The target is a bacterial serine O-acetyltransferase, an enzyme of cysteine biosynthesis. The site combines a largely hydrophobic helical surface with neighboring loops and a short strand.

Target sequence, which may be only part of the enzyme: MYRIGKAFSFIPIVGIPIRYLFEYLIRILFSSDISLKSTIQGGLRFEHGHDIVIGADVFIGNNCKIFNGVTIGNKDPLLSSLGNQPKIGNNAILSTGSKILGNINIGNNVIVGANSVVLIDIPDNKKAVGIPCRILD

Starting design, a 79-residue minibinder with three helices: PSRMTRMSMRMIRMLRRMLAEVKKEKEEEPSEELEKMEKGLTFMIRVFRKAKKVLEESGDSEEGQDEAREIMVNGAQSL

Modelled complex:
């Protein structure tokens, strides 16, 4: 079943699902494209949080922090989002400009370095840096 | 008021007009979908007002923008 807004197609704006209206207004106000088809647990924090992209079906655990310019999403634009999106654990820190892409698992308490490109799984309690990233001890 | 505060005020006005239209339609032809829409818009207005207050009090500071964004994103996840 579609979300509530679909029932109001009589007036185009009123007919838009509430979720999409929320996403649209967030995009306009904050210059960030955050899909509400993502699952974001509690406590998400932003630090200089402009220019953020979070794709549909992305999972983000509790108490993560996201800096500006972070992209979390699909590695291959030709694939559907379902089953092809990152899953991010709790207490992750995603530093400025990092890209977390594809069907990968980011563990708990992970720190992703600035401007890093993460295309591989990152175990709990690790740091990942570089283009493409490597895991630091 | 600062630019983002003004934008949020305009967004709240738009949402209030939409809510009024939904309430009018609900009175004429009640439905479960109209009830859900009314509740959703009421919730959105509450979230946007909280975010606007943060933007307004901070003068659209970077910290205020971050906090307002947190309020909206976390609020939207509650739908």
């Amino acid at each position: 079943m579609y979300r509530i807004g679909k029932a109001f197609s009589f007036i185009p704006i009123v007919g838009i699902p509430i979720r999409y209206l929320f996403e649209y207004l967030i995009r306009i106000l904050f210059s960030s494209d955050i899909s509400l088809k993502s699952t974001i647990q509690g406590g998400l924090r932003f630090e200089h949080g402009h220019d953020i992209v979070i794709g549909a079906d992305v999972f983000i655990g509790n108490n993560c922090k996201i800096f500006n310019g972070v992209t979390i999403g699909n590695k291959d634009p030709l694939l559907s989002s379902l089953g092809n999106q990152p899953k991010i654990g709790n207490n992750a820190i995603l530093s400025t400009g990092s890209k977390i892409l594809g069907n990968i698992n980011i563990g708990n308490n992970v720190i992703v370095g600035a401007n890093s490109v993460v295309l591989i799984d990152i175990p709990d309690n690790k740091k990942a840096v570089g283009i493409p990233c490597r895991i630091l001890d | 008021p600062s630019r983002m505060t003004r934008m949020s005020m305009r967004m709240i006005r738009m949402l209030r007009r939409m809510l009024a239209e939904v309430k009018k339609e609900k009175e004429e032809e009640p439905s479960e979908e109209l009830e859900k829409m009314e509740k959703g818009l009421t919730f959105m207005i509450r979230v946007f007002r909280k975010a606007k207050k943060v933007l307004e009090e901070s003068g659209d500071s970077e910290e205020g923008q971050d906090e307002a964004r947190e309020i909206m994103v976390n609020g939207a996840q509650s739908l």

All structures and outcomes here are computed rather than measured, with binding judged from predicted interfaces.

At the start, the binder's first two helices lay methionines, leucines and phenylalanines against target Ile18, Phe22, Leu25, Leu29 and their neighbors. Helix 3 covers target Phe30 and meets the stretch from Arg45 to Gly49. Each round makes one or more swaps in the best binder so far, which I'll call the working design.

Round 1 is Met37Leu in helix 2, where the methionine rests against target Ile18. Benchmarked against the starting design, the variant ranks about equally for predicted binding. Leucine keeps that contact and also reaches target Ile13 and Val14, while binder Met18 loses target Leu21. Either hydrophobic side chain seems acceptable here, and Met37 stays.

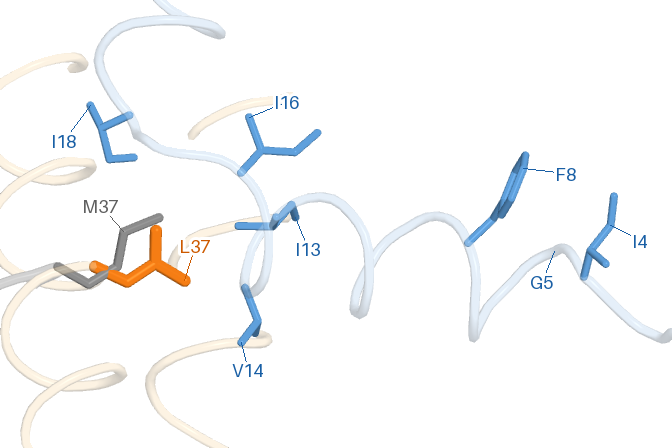
Met37Leu, with the old side chain in gray, the new one in orange and target residues including Ile13, Val14 and Ile18 in blue. Each close-up shows one of several predicted models, with close polar atoms joined by dashes; only those that persist from model to model count as bonds in the text.

Round 2 tries Met72Lys in helix 3, replacing a side chain nestled among target Ile26, Leu29 and Phe30. The variant loses a great deal of predicted affinity and cannot be placed reliably on the target. The likely problem is burying a charged amine among side chains that offer it no polar partner. Met72 stays.

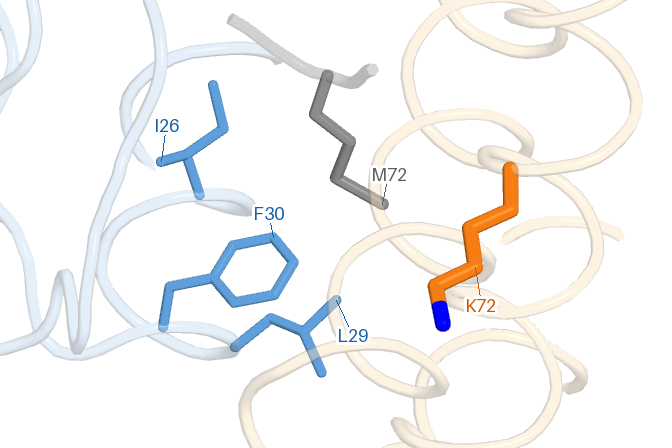
Met72Lys laid onto the earlier design's pose, beside target Ile26, Leu29 and Phe30.

Round 3 brings Asn74Met, also in helix 3, where the asparagine only grazes target Leu44. Predicted affinity following this swap turns out higher. Methionine settles against target Ile40, while binder Glu70 gains a salt bridge to target Arg45 and binder Gln77 a hydrogen bond to the backbone of target Ser38. A longer, nonpolar side chain probably makes better use of this hydrophobic loop surface. Asn74Met enters the working design.

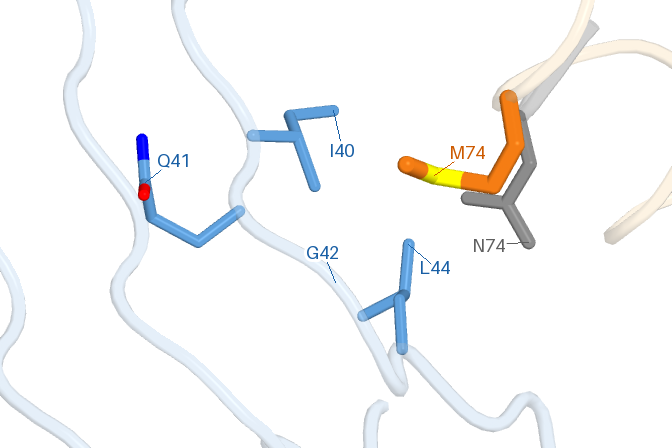
Asn74Met near target Ile40, Gln41, Gly42 and Leu44.

Round 4 combines Glu25Asn/Glu29Asp/Glu70His. In helix 1, Glu25 pairs with target Lys6 and touches Phe10, whereas the binder's loop residue Glu29 has no consistent partner. In helix 3, Glu70 lies against target Arg45 and Phe46, with a salt bridge to the first and a hydrogen bond to the backbone of the second. The result is a large predicted affinity loss, with no dependable bound arrangement. Removing the acidic partners of both salt bridges is a plausible cause, but the swaps cannot be judged separately. None is kept.

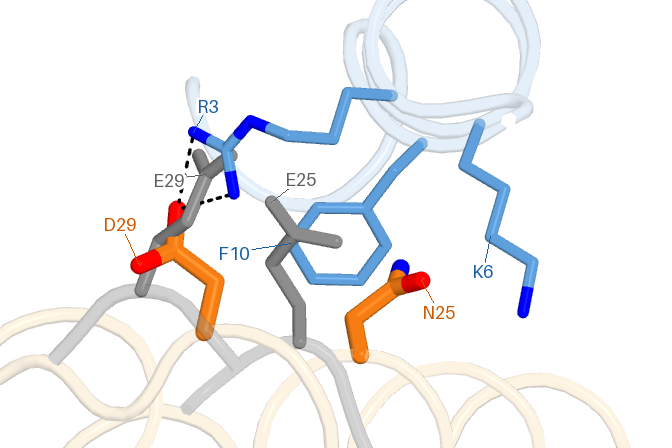
Glu25Asn/Glu29Asp with target Arg3, Lys6 and Phe10.

Round 5 is Asp66Leu in helix 3. The aspartate touches target Phe46 and Glu47, sitting close to the latter's like charge, and hydrogen bonds to the backbone of target His48 and Gly49. Against the working design, the variant ranks far lower for predicted binding, and its placement is uncertain. Leucine removes the charge repulsion, but its side chain cannot hydrogen bond, which may matter much more. Asp66 stays.

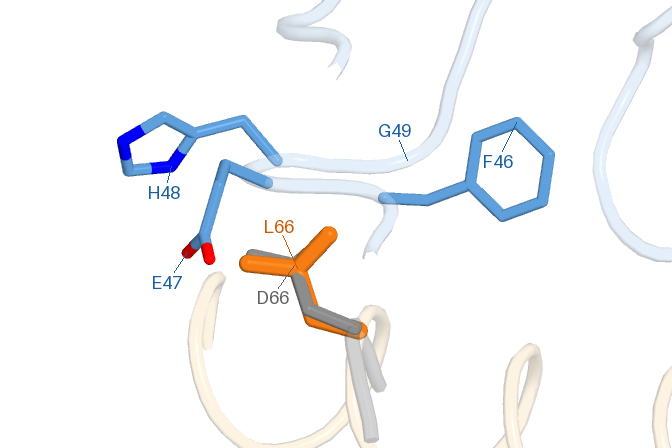
Asp66Leu beside target Phe46, Glu47, His48 and Gly49.

Round 6 tests Met7Trp/Glu28Leu/Gln77His. In helix 1, Met7 contacts target Ile28 and Leu29, and Glu28 forms a salt bridge with target Lys6. In helix 3, Gln77 leans on target Ile40 and hydrogen bonds to the backbone there and at Ser38. This variant loses much of its predicted affinity, leaving no trustworthy complex to inspect. Tryptophan's bulk, the missing charge pair or altered hydrogen bonding could each contribute. All three swaps are dropped.

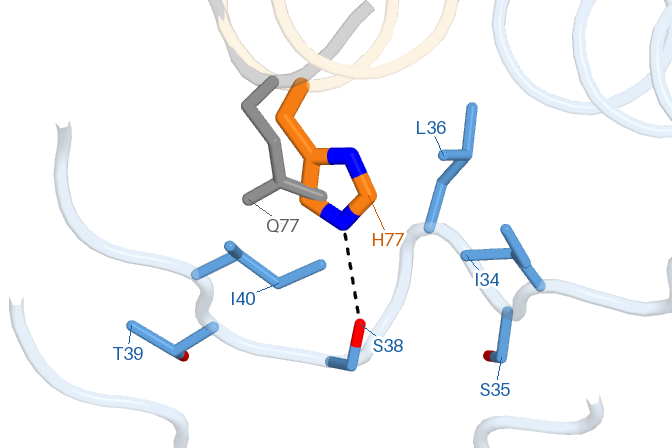
Gln77His with target residues including Leu36, Ser38 and Ile40.

Round 7 makes Met74Val, replacing the methionine that lies against target Ile40. Modelled affinity turns out lower. Valine holds no steady contact with the target, and binder Phe43 also loses target Phe22. Taken with the asparagine result, this suggests that the position needs reach, and that being hydrophobic is not enough. Met74 stays.

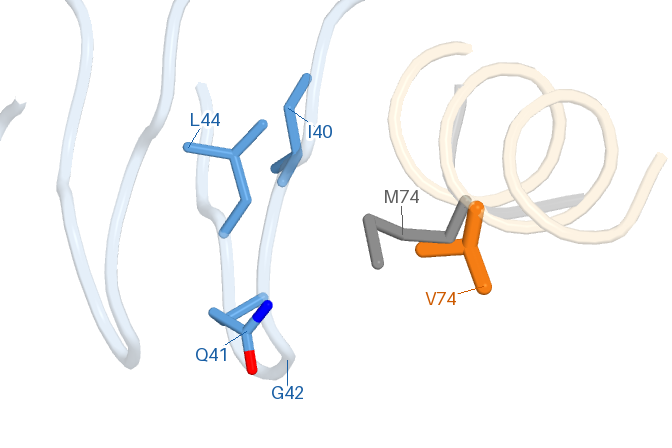
Met74Val near target Ile40, Gln41, Gly42 and Leu44.

Round 8 is Gly40Phe in helix 2, where the glycine just brushes target Ile18. The prediction is a steep affinity loss, with no settled binding mode. An aromatic ring would suit the local chemistry, but there may be no room for one where this helix passes the target. Gly40 stays.

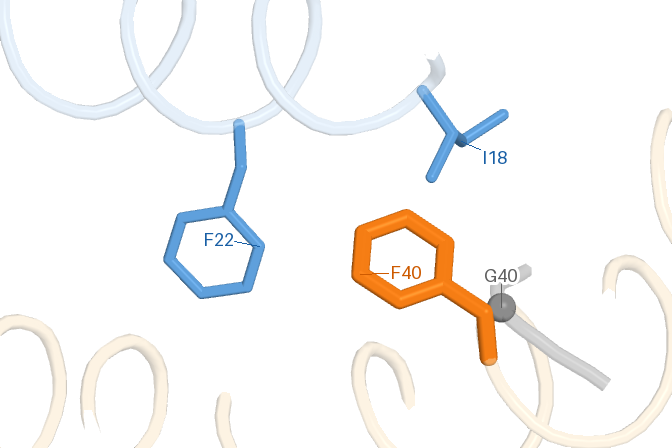
Gly40Phe with target Ile18 and Phe22.

Round 9 tries Asp66Thr, again replacing the aspartate that sits by target Glu47 and bonds to the backbone of His48 and Gly49. Compared with the working design, the variant ranks far lower for predicted binding and has no reliable placement. Threonine is polar, but its branched shape and single hydroxyl probably cannot reproduce the carboxylate's hydrogen bonds. The aspartate is retained.

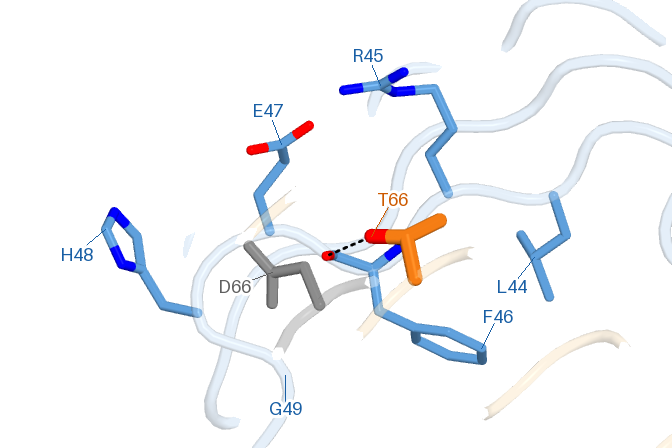
Asp66Thr alongside the target stretch from Leu44 to Gly49.

Round 10 puts Met4Arg near the start of helix 1, where the methionine contacts target Leu29 and Phe30. The variant gains predicted affinity. Arginine keeps both contacts and adds a hydrogen bond to the Leu29 backbone, although binder Met7 loses target Ile28. Its aliphatic stem seems to stand in for methionine while its tip finds a polar partner. Met4Arg is carried forward.

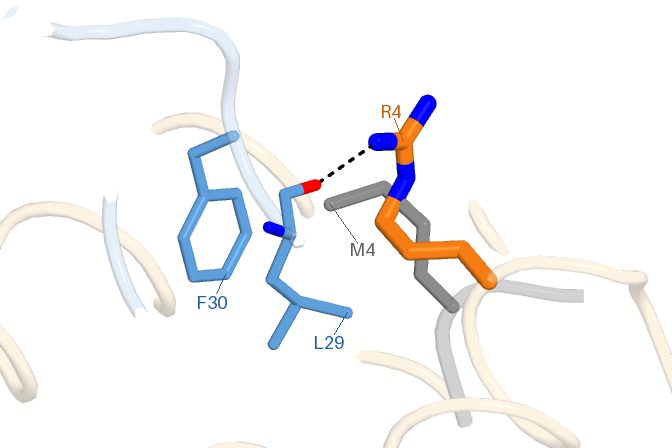
Met4Arg beside target Leu29 and Phe30.

Round 11 combines Arg4Thr/Asp66Asn/Glu70Val. All three old residues hydrogen bond to the target backbone: Arg4 at Leu29, Asp66 at His48 and Gly49, and Glu70 at Phe46. Glu70 also pairs with target Arg45. Computed affinity turns out much lower, and no convincing complex emerges. Disturbing several polar anchors together is the likely reason, though this cannot tell us whether Asp66Asn alone would be tolerated. The set is discarded.

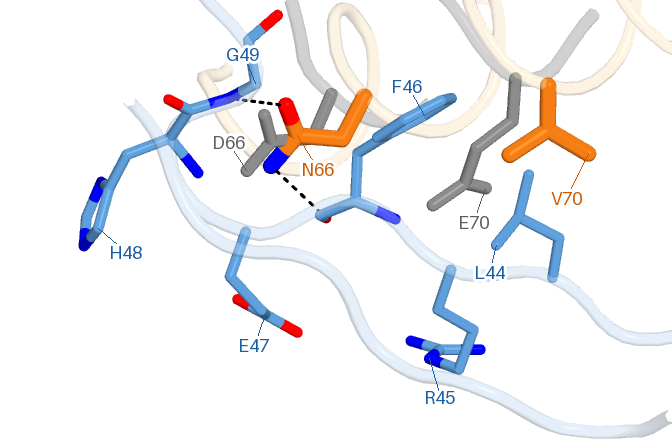
Asp66Asn/Glu70Val with target residues including Arg45, Phe46, His48 and Gly49.

Round 12 is Phe48Met in helix 2, where the ring sits against target Phe22 and Leu25. This swap gives a predicted affinity gain. Methionine contacts target Leu29 instead. A flexible chain may fit this surface more easily than a rigid ring, but the contacts alone do not explain the improvement. Phe48Met joins the working design.

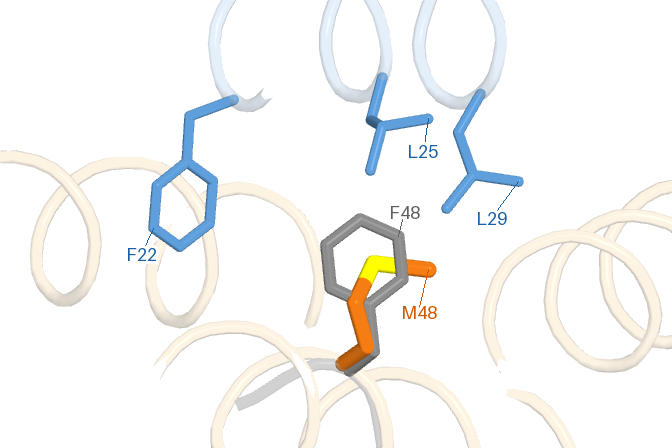
Phe48Met with target Phe22, Leu25 and Leu29.

Round 13 tests Arg3His/Arg69Leu/Gly75Ser. Arg3 in helix 1 has no regular target contact. In helix 3, Arg69 lies against target Phe30, Phe46 and Gly49 and hydrogen bonds to the backbone of Phe30 and Gly49, while Gly75 skims target Phe22. Benchmarked against the working design, the variant ranks higher for predicted binding.

Leu69 keeps the same neighbors without the hydrogen bonds, and neither His3 nor Ser75 steadily engages the target. Packing shifts elsewhere too: binder Met44 and Met48 pick up target Leu25 and binder Met18 picks up Ile13, while binder Arg4, Ser8 and Met72 lose target Phe30, Leu29 and Phe22, respectively. Leucine may suit the two aromatic rings better than a charged residue does, but no single swap can take the credit. All three are kept.

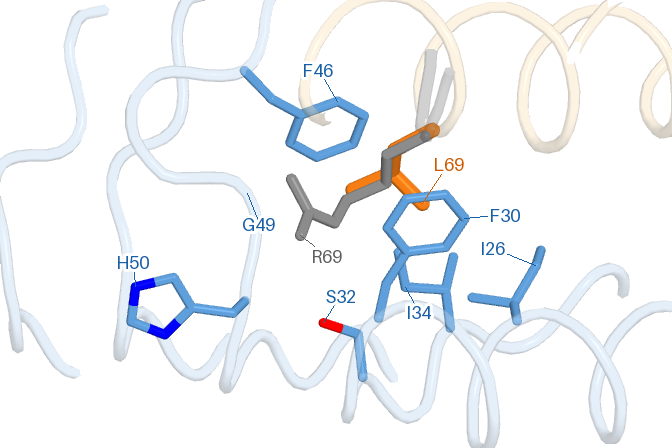
Arg69Leu among target residues including Phe30, Phe46 and Gly49.

Round 14 makes Leu15Ile in helix 1, where the leucine now has only a glancing contact with target Leu25. The variant roughly keeps its predicted affinity. Isoleucine touches Leu25 just as lightly, while binder Met72 gains target Phe22 and binder Met11 loses target Leu29. Branching probably matters little at so marginal a contact. Leu15 stays.

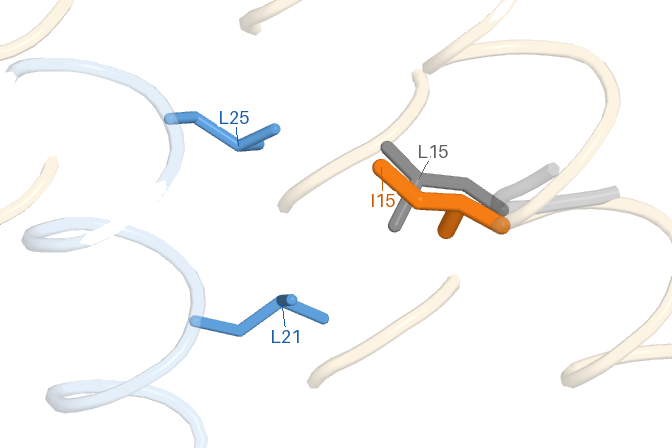
Leu15Ile near target Leu21 and Leu25.

Round 15 is Gln77Met, replacing a residue that rests on target Ile40 and hydrogen bonds to its backbone. Predicted affinity turns out essentially unchanged. Methionine gives up the bond but contacts both Leu36 and Ile40 of the target, while binder Met11 and Leu79 lose target Leu29 and Ile18, respectively. The added local packing may offset those losses. Gln77 stays.

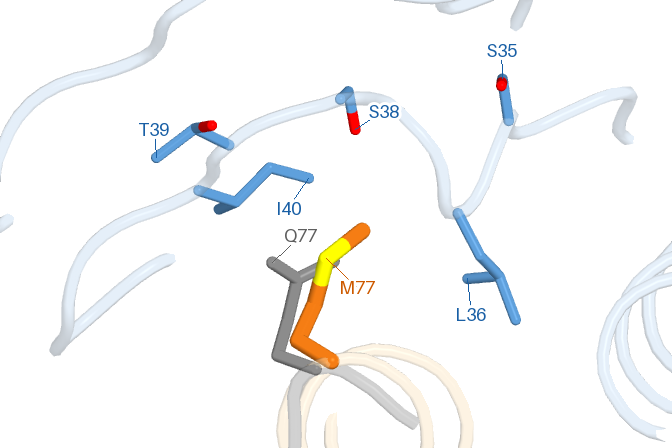
Gln77Met with target residues including Leu36, Ser38 and Ile40.

Round 16 tries Lys36Gly in helix 2, at a position with no lasting target contact. The prediction is near parity in affinity. Glycine does not engage the target either, and binder Met72 loses target Leu25. Glycine can destabilize a helix, but no penalty is apparent, perhaps because this position lies outside the interface. Lys36 stays.

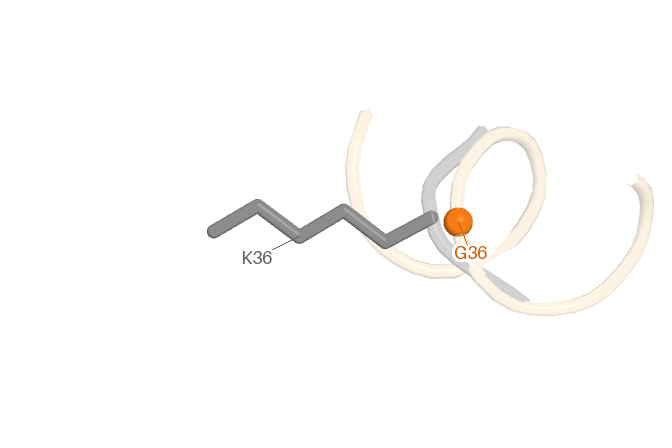
Lys36Gly, with no target residue close enough to be drawn.

The best design overall is the one from round 13, carrying Arg3His/Met4Arg/Phe48Met/Arg69Leu/Asn74Met/Gly75Ser. It ranks far above the start for predicted binding, and its interface is modelled with confidence.

Its sequence is: PSHRTRMSMRMIRMLRRMLAEVKKEKEEEPSEELEKMEKGLTFMIRVMRKAKKVLEESGDSEEGQDEALEIMVMSAQSL

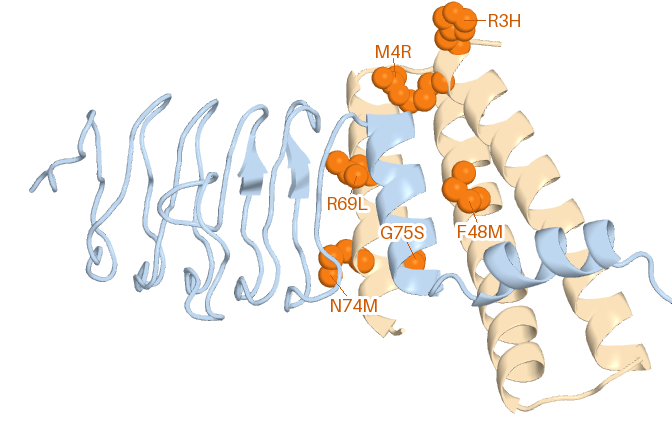
The whole final complex, with the target in pale blue, the binder in pale orange and side chains that differ from the start as orange spheres.

For this target, the predictions favor a broad nonpolar face over the helical patch. Binder Met7, Met11, Met18, Phe43, Met44, Met48 and Met72 supply much of it, covering target residues from Ile13 to Leu29. Methionine is preferred to phenylalanine at binder position 48, and to the shorter asparagine or valine at 74, where it reaches target Ile40. Leucine at 69 fits against target Phe30 and Phe46, although it is tested only in combination.

They also favor polar anchors around that face, especially ones that meet the target backbone: Arg4 at target Leu29, Asp66 at target His48 and Gly49, and Glu70 at target Phe46, with its salt bridge to Arg45. Single swaps support Arg4 and Asp66, while the case for Glu70 rests on its contacts and on combined swaps. There is some freedom at binder positions 15, 36, 37 and 77, each of which accepts an alternative with little predicted change. The things to avoid are a charge in the hydrophobic cluster at 72, a bulky ring at 40, a short side chain at 74, and giving up the carboxylate at 66 or, probably, at 70.